Researcher: The target is a NifU N-terminal domain protein of the NIF iron-sulfur cluster assembly system, from Mycoplasmatota: MSYSFQEKREIIMHNYLNPSFKSAVTNKKIESFSNSCGDYLEAEYSIENGVIKNLHFNGNGCAYFMSSSNLLCKYLNDKSINESLYFIDLFEKDIKNQLLSDDDKKMLGELLVFDNVNQHANRLDCIQMLSKPLKENLKNEQ

The starting design is a 77-residue minibinder: NNERRREEARRELEDFLRRLKEFLRRLDEEDEQGVDDDELLDQFDEFMREYEELIERALEVLGLDMDFQEFVRIYSQ

Here is the predicted structure of the unmutated complex.
């Protein structure tokens, strides 16, 4: 399963222009910088009965940063800690061009638009601005 | 002078929207010619970053309470 360029552009543009999970952060559980892009991220969430709730972010940055952060929130809200860690591991494998099963690709959904970013180290940092620190936090929640 | 600067700001917004439309058409043409997707996406991101500051300054001059992303969303239909 892969997206055409036009589909990738539409997905990225939509999530860049309509970041529905971008909102004010009052208790920063996550704060990230990218020196490569000049991006800034802050994020928060709660854990209720082992499930991620109200994951959202704020910040400034490029289209890669904005769209990946918004999509990650879309896919991880209401997931368990273990499901979220598995999802993030799949995302990391995919952007590093490791082979995934068709079922794992279906799980990643729209995040597959970032498949070829590995060739650009700057962009790799931008699309992992939220996933990396979230993964670390969730490991500590276990 | 203030009216002149406001007229310049309006033209900058209109010029940007025309350039955006032309740019997106060019990306489609390059896609048809076989240019790699990641290269096309980089061009898209670079284009948006190039204009963000210019457009936000123009919006401030016009007293419009919106940022670059909101402007593009509303007016690039």

How does it sit?

Modeller: Binder helix 1 lies against the target's Phe5 and Arg9. Helix 2 runs from Phe5 and Lys8 across to Tyr64 and Arg123, and helix 3 meets Tyr16, Leu17 and Asn18. Every structure and binding outcome here is computed, not measured. Each variant is compared with the template, the best design so far.

Researcher: What does M48R do?

Modeller: Binder Met48, in helix 2, rests on target Tyr16. Arginine is predicted to be damaging. No reliable pose emerges, but a charge may suit this spot less than a hydrophobic chain.

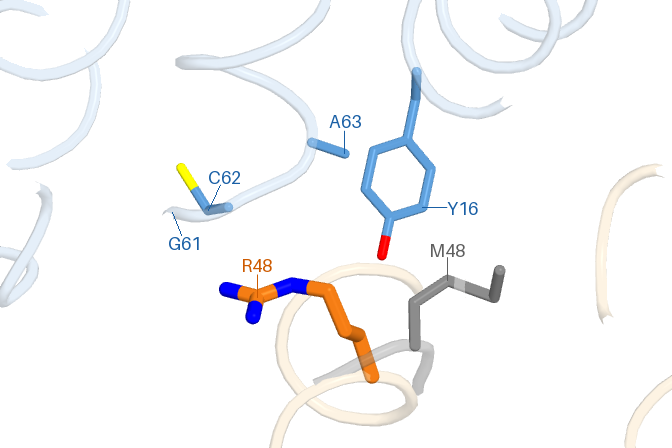
M48R overlaid on the template's pose, with the old side chain gray, the new one orange, and target Tyr16, Gly61, Cys62 and Ala63 blue. The close-ups each come from a single predicted structure, whose polar contacts are dashed; the discussion ignores those that don't recur across predictions.

Researcher: Binder Arg49 sits near another positive charge, target Arg123. What about R49E?

Modeller: The reversal is predicted to be neutral, so the template stays. Glutamate only grazes target Cys62 and Arg123, perhaps too lightly for the opposite charge to matter.

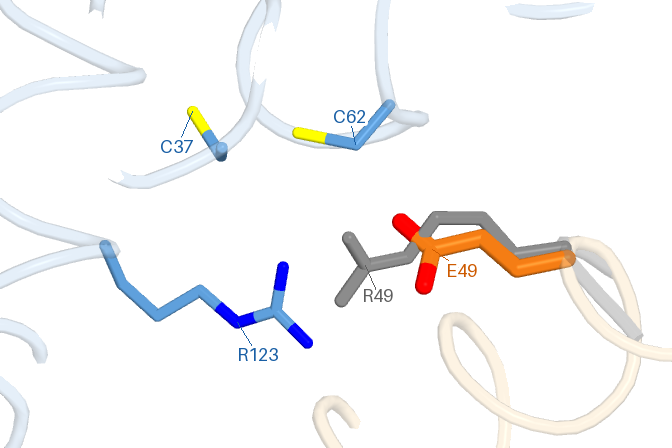
R49E beside target Cys37, Cys62 and Arg123.

Researcher: And D31M, in helix 1?

Modeller: Binder Asp31 lies against target Phe5. The methionine variant is a poorer predicted binder. It cannot be placed with confidence, so contacts offer no explanation.

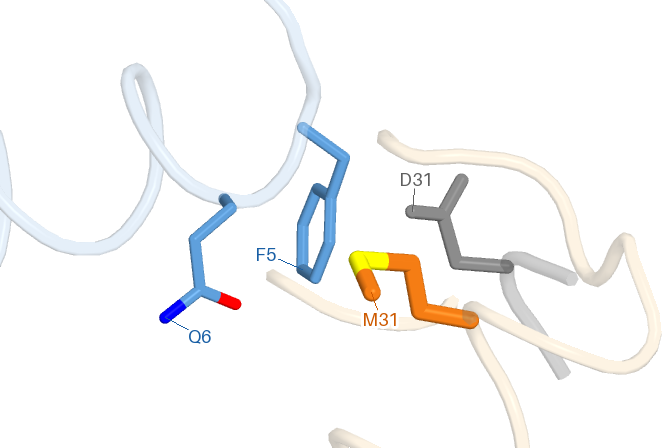
D31M near target Phe5 and Gln6.

Researcher: How does D37Y fare?

Modeller: In helix 2, binder Asp37 touches target Phe5 and forms a salt bridge with Lys8. Tyrosine is expected to hurt. The pose is uncertain, though added bulk and the missing charge could both contribute.

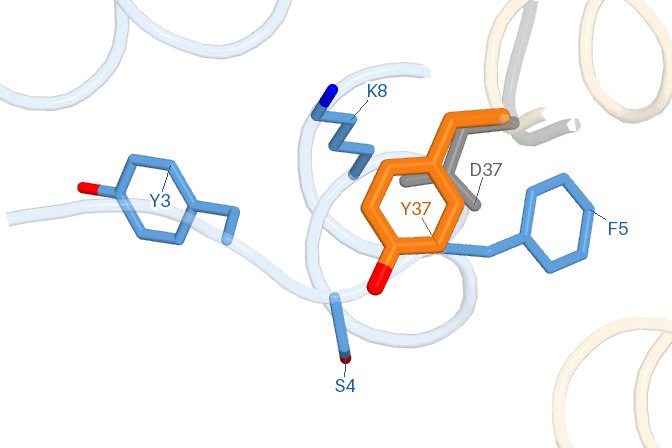
D37Y among target Tyr3, Ser4, Phe5 and Lys8.

Researcher: Binder Phe68, in helix 3, only brushes target Tyr16. What happens with F68Q?

Modeller: It is predicted to be severely deleterious, and no dependable pose results. The ring may support the binder's own helix packing, which polar glutamine would do poorly.

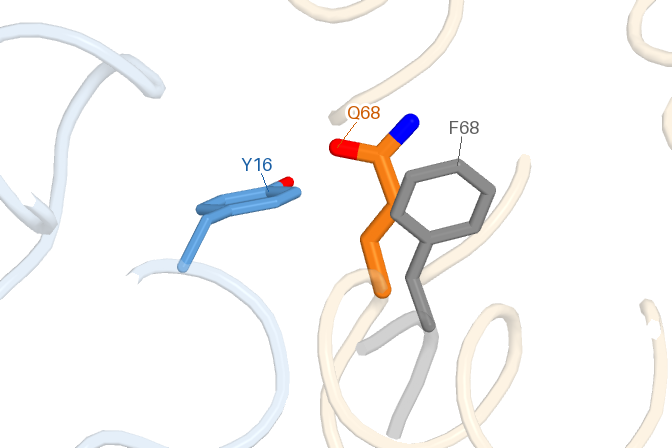
F68Q next to target Tyr16.

Researcher: What about D28I?

Modeller: Binder Asp28, in helix 1, makes a salt bridge with target Arg9. Isoleucine gives a far poorer predicted binder. Its placement is unresolved, but it cannot pair with arginine's charge, which suggests that the bridge matters.

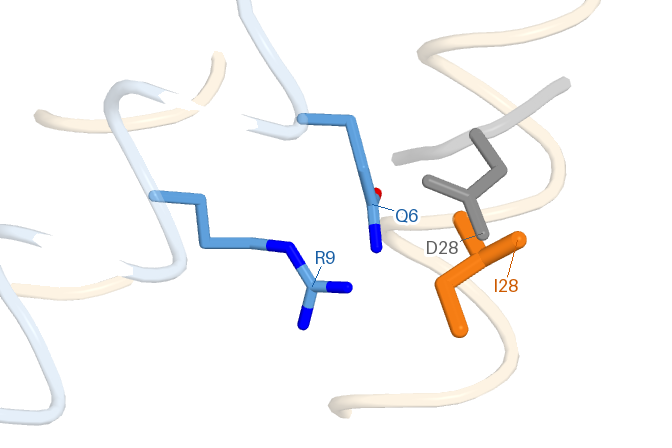
D28I with target Gln6 and Arg9.

Researcher: And L24Y+D37L+Q69S together?

Modeller: Binder Leu24 contacts target Arg9, with a backbone hydrogen bond, while binder Asp37 pairs with target Lys8. Binder Gln69 lies on target Tyr16 and bonds to its backbone. The combination is predicted to be damaging. There is no trustworthy pose, and no single change can take the blame.

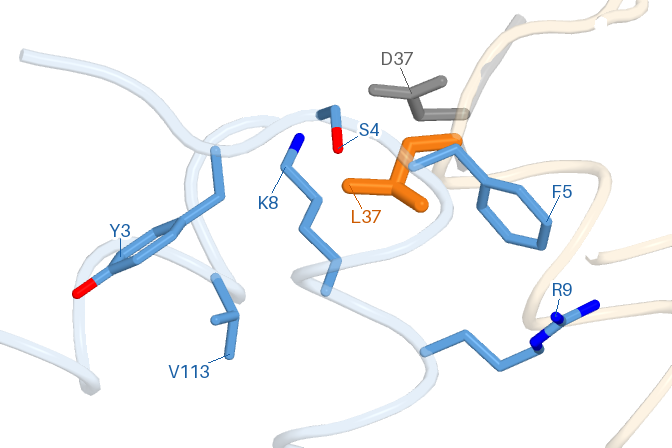
D37L from the combined variant, overlaid on the template's pose near target Phe5, Lys8 and Arg9.

Researcher: What does D45N do in helix 2?

Modeller: Binder Asp45 touches target Tyr64, hydrogen-bonds to the Ala63 backbone and forms a salt bridge with Arg123. Asparagine is predicted to be advantageous, and this variant becomes the template. The amide keeps the Ala63 and Tyr64 contacts and adds target Cys62, although binder Gln69 loses its bond to target Tyr16 and binder Asp38 its packing on target His120. A neutral group may be cheaper to bury here, especially with binder Asp42 already pairing with Arg123.

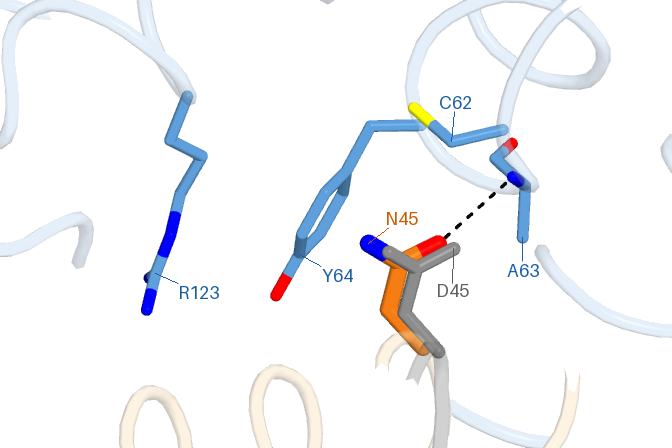
D45N amid target Cys62, Ala63, Tyr64 and Arg123.

Researcher: Binder Arg73, in helix 3, leans on target Leu17 and Asn18. How about R73Y?

Modeller: Tyrosine is predicted to be tolerated, with no clear gain, and is not adopted. It covers the same residues, so the charge seems dispensable. Elsewhere, binder Leu41 loses contact with target Lys8.

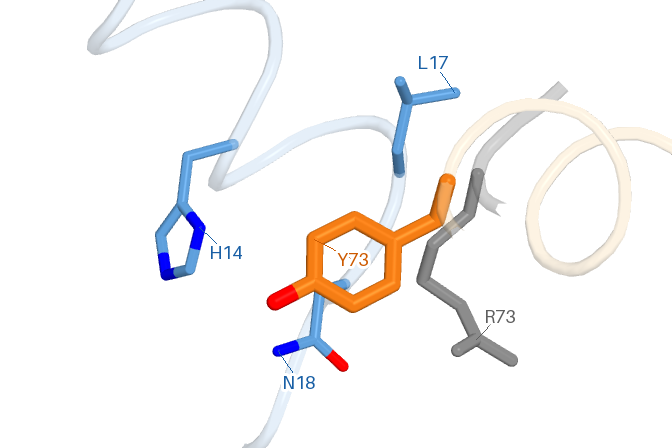
R73Y alongside target His14, Leu17 and Asn18.

Researcher: What if D37A shortens the aspartate that meets target Phe5 and Lys8?

Modeller: That is expected to hurt. Alanine touches both, but the salt bridge is gone and the pose shifts: binder Leu27 and Asp31 leave Phe5, and Asp31 pairs with target Arg9. The bridge may help hold this template in register.

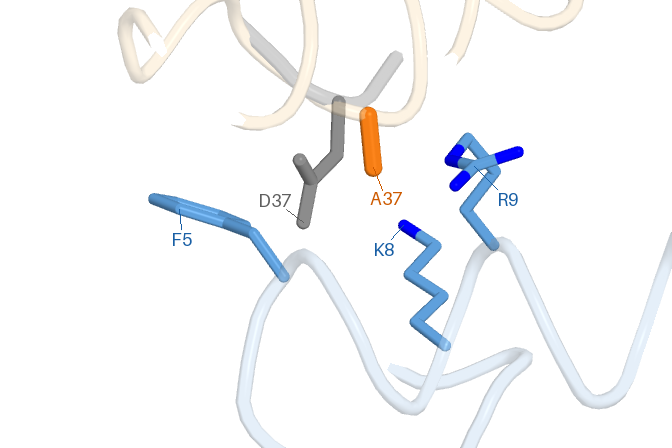
D37A near target Phe5, Lys8 and Arg9, with the old binder overlaid on the new pose.

Researcher: And L20F?

Modeller: Binder Leu20, in helix 1, has no consistent contact with the target. Phenylalanine is predicted to be beneficial and is carried forward. It just reaches target Met13, and binder Gln69 regains its bond to the target's Tyr16 backbone. The larger ring may fill space at the interface edge.

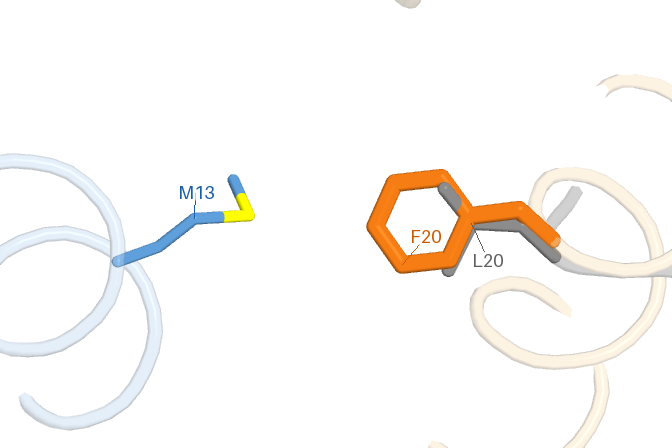
L20F beside target Met13.

Researcher: What does F68I do to the binder ring that skims target Tyr16?

Modeller: This variant is a much poorer predicted binder, with no convincing pose. Since glutamine and isoleucine both fare badly, the ring's size and shape probably matter beyond being hydrophobic.

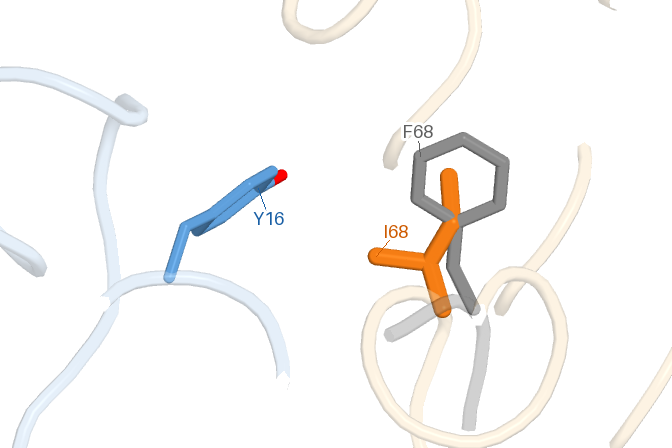
F68I near target Tyr16.

Researcher: How about L41F?

Modeller: Binder Leu41, in helix 2, nestles among target Phe5, Lys8, Ile12 and Tyr64. Phenylalanine is predicted to be highly damaging. It keeps those neighbours and adds Arg9, yet backbone hydrogen bonds vanish between binder Leu24 and target Arg9, and between binder Asp42 and target Tyr64. Binder Leu27 also leaves Phe5. The ring may wedge the surrounding contacts apart.

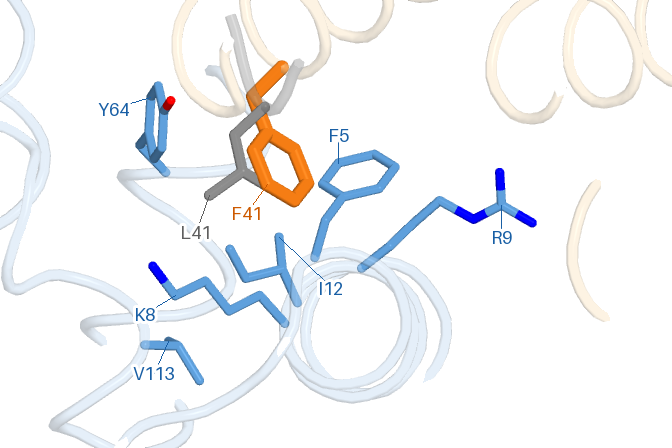
L41F surrounded by target Phe5, Lys8, Arg9, Ile12 and Tyr64.

Researcher: Binder Leu27, in helix 1, rests on target Phe5. What comes of L27Q?

Modeller: It gives a far better predicted binder, the new template. Glutamine stays on Phe5 and hydrogen-bonds to target Arg9, which binder Leu41 and Phe44 now also touch. Binder Asn45 gains a bond to the target's Tyr64 backbone. Glutamine likely suits this mixed surface because its carbon chain covers the ring while its amide steadies the arginine.

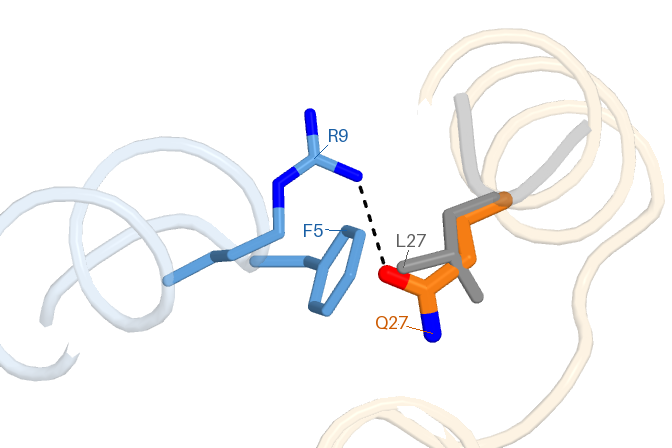
L27Q with target Phe5 and Arg9.

Researcher: And L40I, in helix 2?

Modeller: Binder Leu40 also sits against target Phe5. Its isomer is predicted to be strongly deleterious. Isoleucine still meets Phe5, and binder Gln27 adds packing on target Arg9, so the contacts do not explain the loss. Branching nearer the backbone may fit this helix poorly.

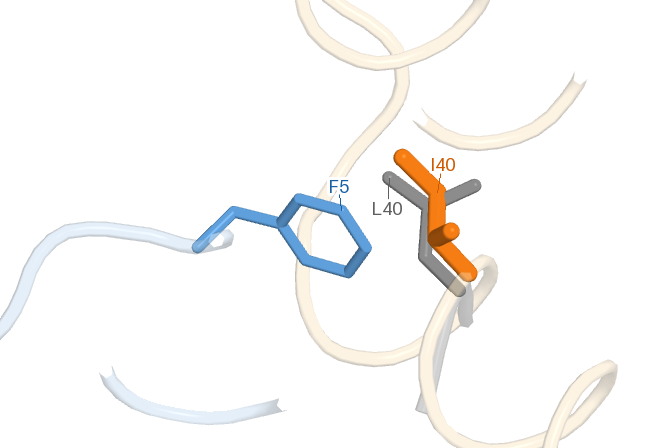
L40I next to target Phe5.

Researcher: Binder Asp37 still meets target Phe5 and Lys8. What does D37A do on this template?

Modeller: Here it is expected to hurt greatly. Alanine touches Phe5, Lys8 and Arg9 in a shifted pose, with binder Leu24 coming off Arg9 and binder Gln27 off Phe5. Again, losing the salt bridge seems to let the binder slide.

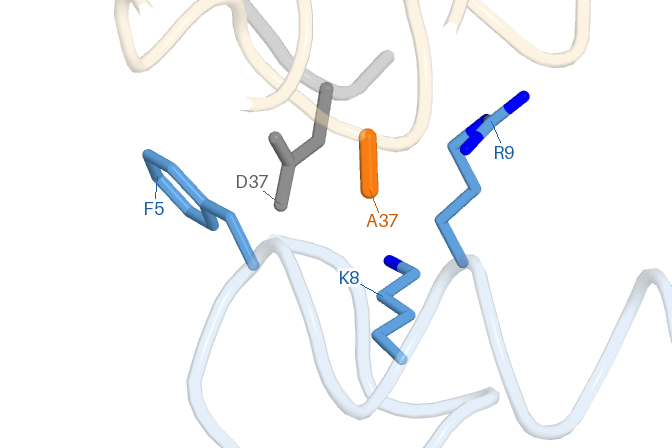
D37A with target Phe5, Lys8 and Arg9, the old binder superimposed on the new pose.

Researcher: What about D37A+D38N+R73Y?

Modeller: Binder Asp37 pairs with target Lys8, and binder Asp38 has a backbone hydrogen bond to target Arg123. Binder Arg73 contacts target Leu17 and Asn18, bonding to the Leu17 backbone. Together the changes are predicted to be advantageous, and all are kept. Ala37 touches target Phe5, Asn38 bonds to the target's Asn116 backbone, and Tyr73 keeps both neighbours while bonding to Asn18. Binder Arg49 gains contact with target Cys62, while binder Asn45 loses its Tyr64 backbone bond. The new bonds may make up for the salt bridge, but D38N never appears alone, so credit belongs to the set.

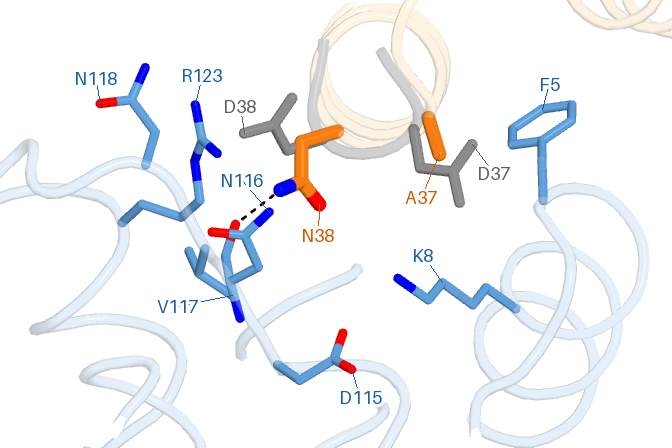
D38N and D37A near target Phe5, Lys8, Asn116 and Arg123.

Researcher: Which design is best overall?

Modeller: The one carrying L20F+L27Q+D37A+D38N+D45N+R73Y, a far better predicted binder than the start, with a confidently modelled interface: NNERRREEARRELEDFLRRFKEFLRRQDEEDEQGVDANELLDQFNEFMREYEELIERALEVLGLDMDFQEFVYIYSQ

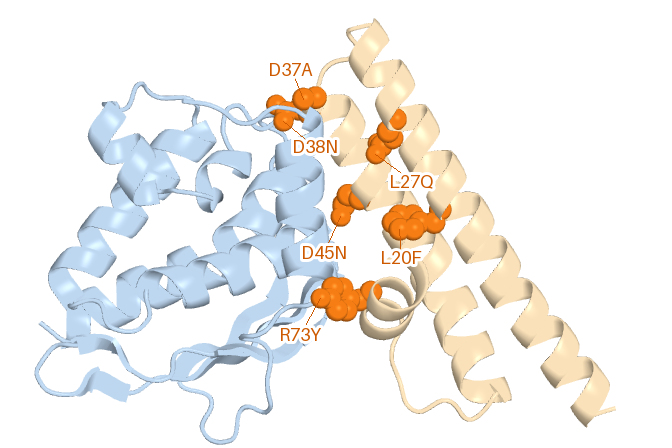
The final complex, with the target pale blue, the binder pale orange and the changed side chains as orange spheres.

Researcher: So what does this target want from a binder?

Modeller: The predictions favor a close fit around target Phe5 and Arg9: leucines at binder positions 40 and 41, glutamine at 27, and aspartates at 28 and 31. Near target Ala63 and Tyr64 they favor a neutral amide at 45, with binder Asp42 pairing with target Arg123. Phenylalanine suits position 20, by target Met13, and position 68, despite its scant contact. Binder Met48 and Gln69 cover target Tyr16, and either arginine or tyrosine at 73 covers target Leu17 and Asn18.

They disfavor extra bulk at 41, isoleucine at 40, arginine at 48, hydrophobic replacements at 28 or 31, and loss of the ring at 68. Binder Asp37 is best left paired with target Lys8 unless other changes compensate: its removal is part of a predicted gain only alongside D38N+R73Y.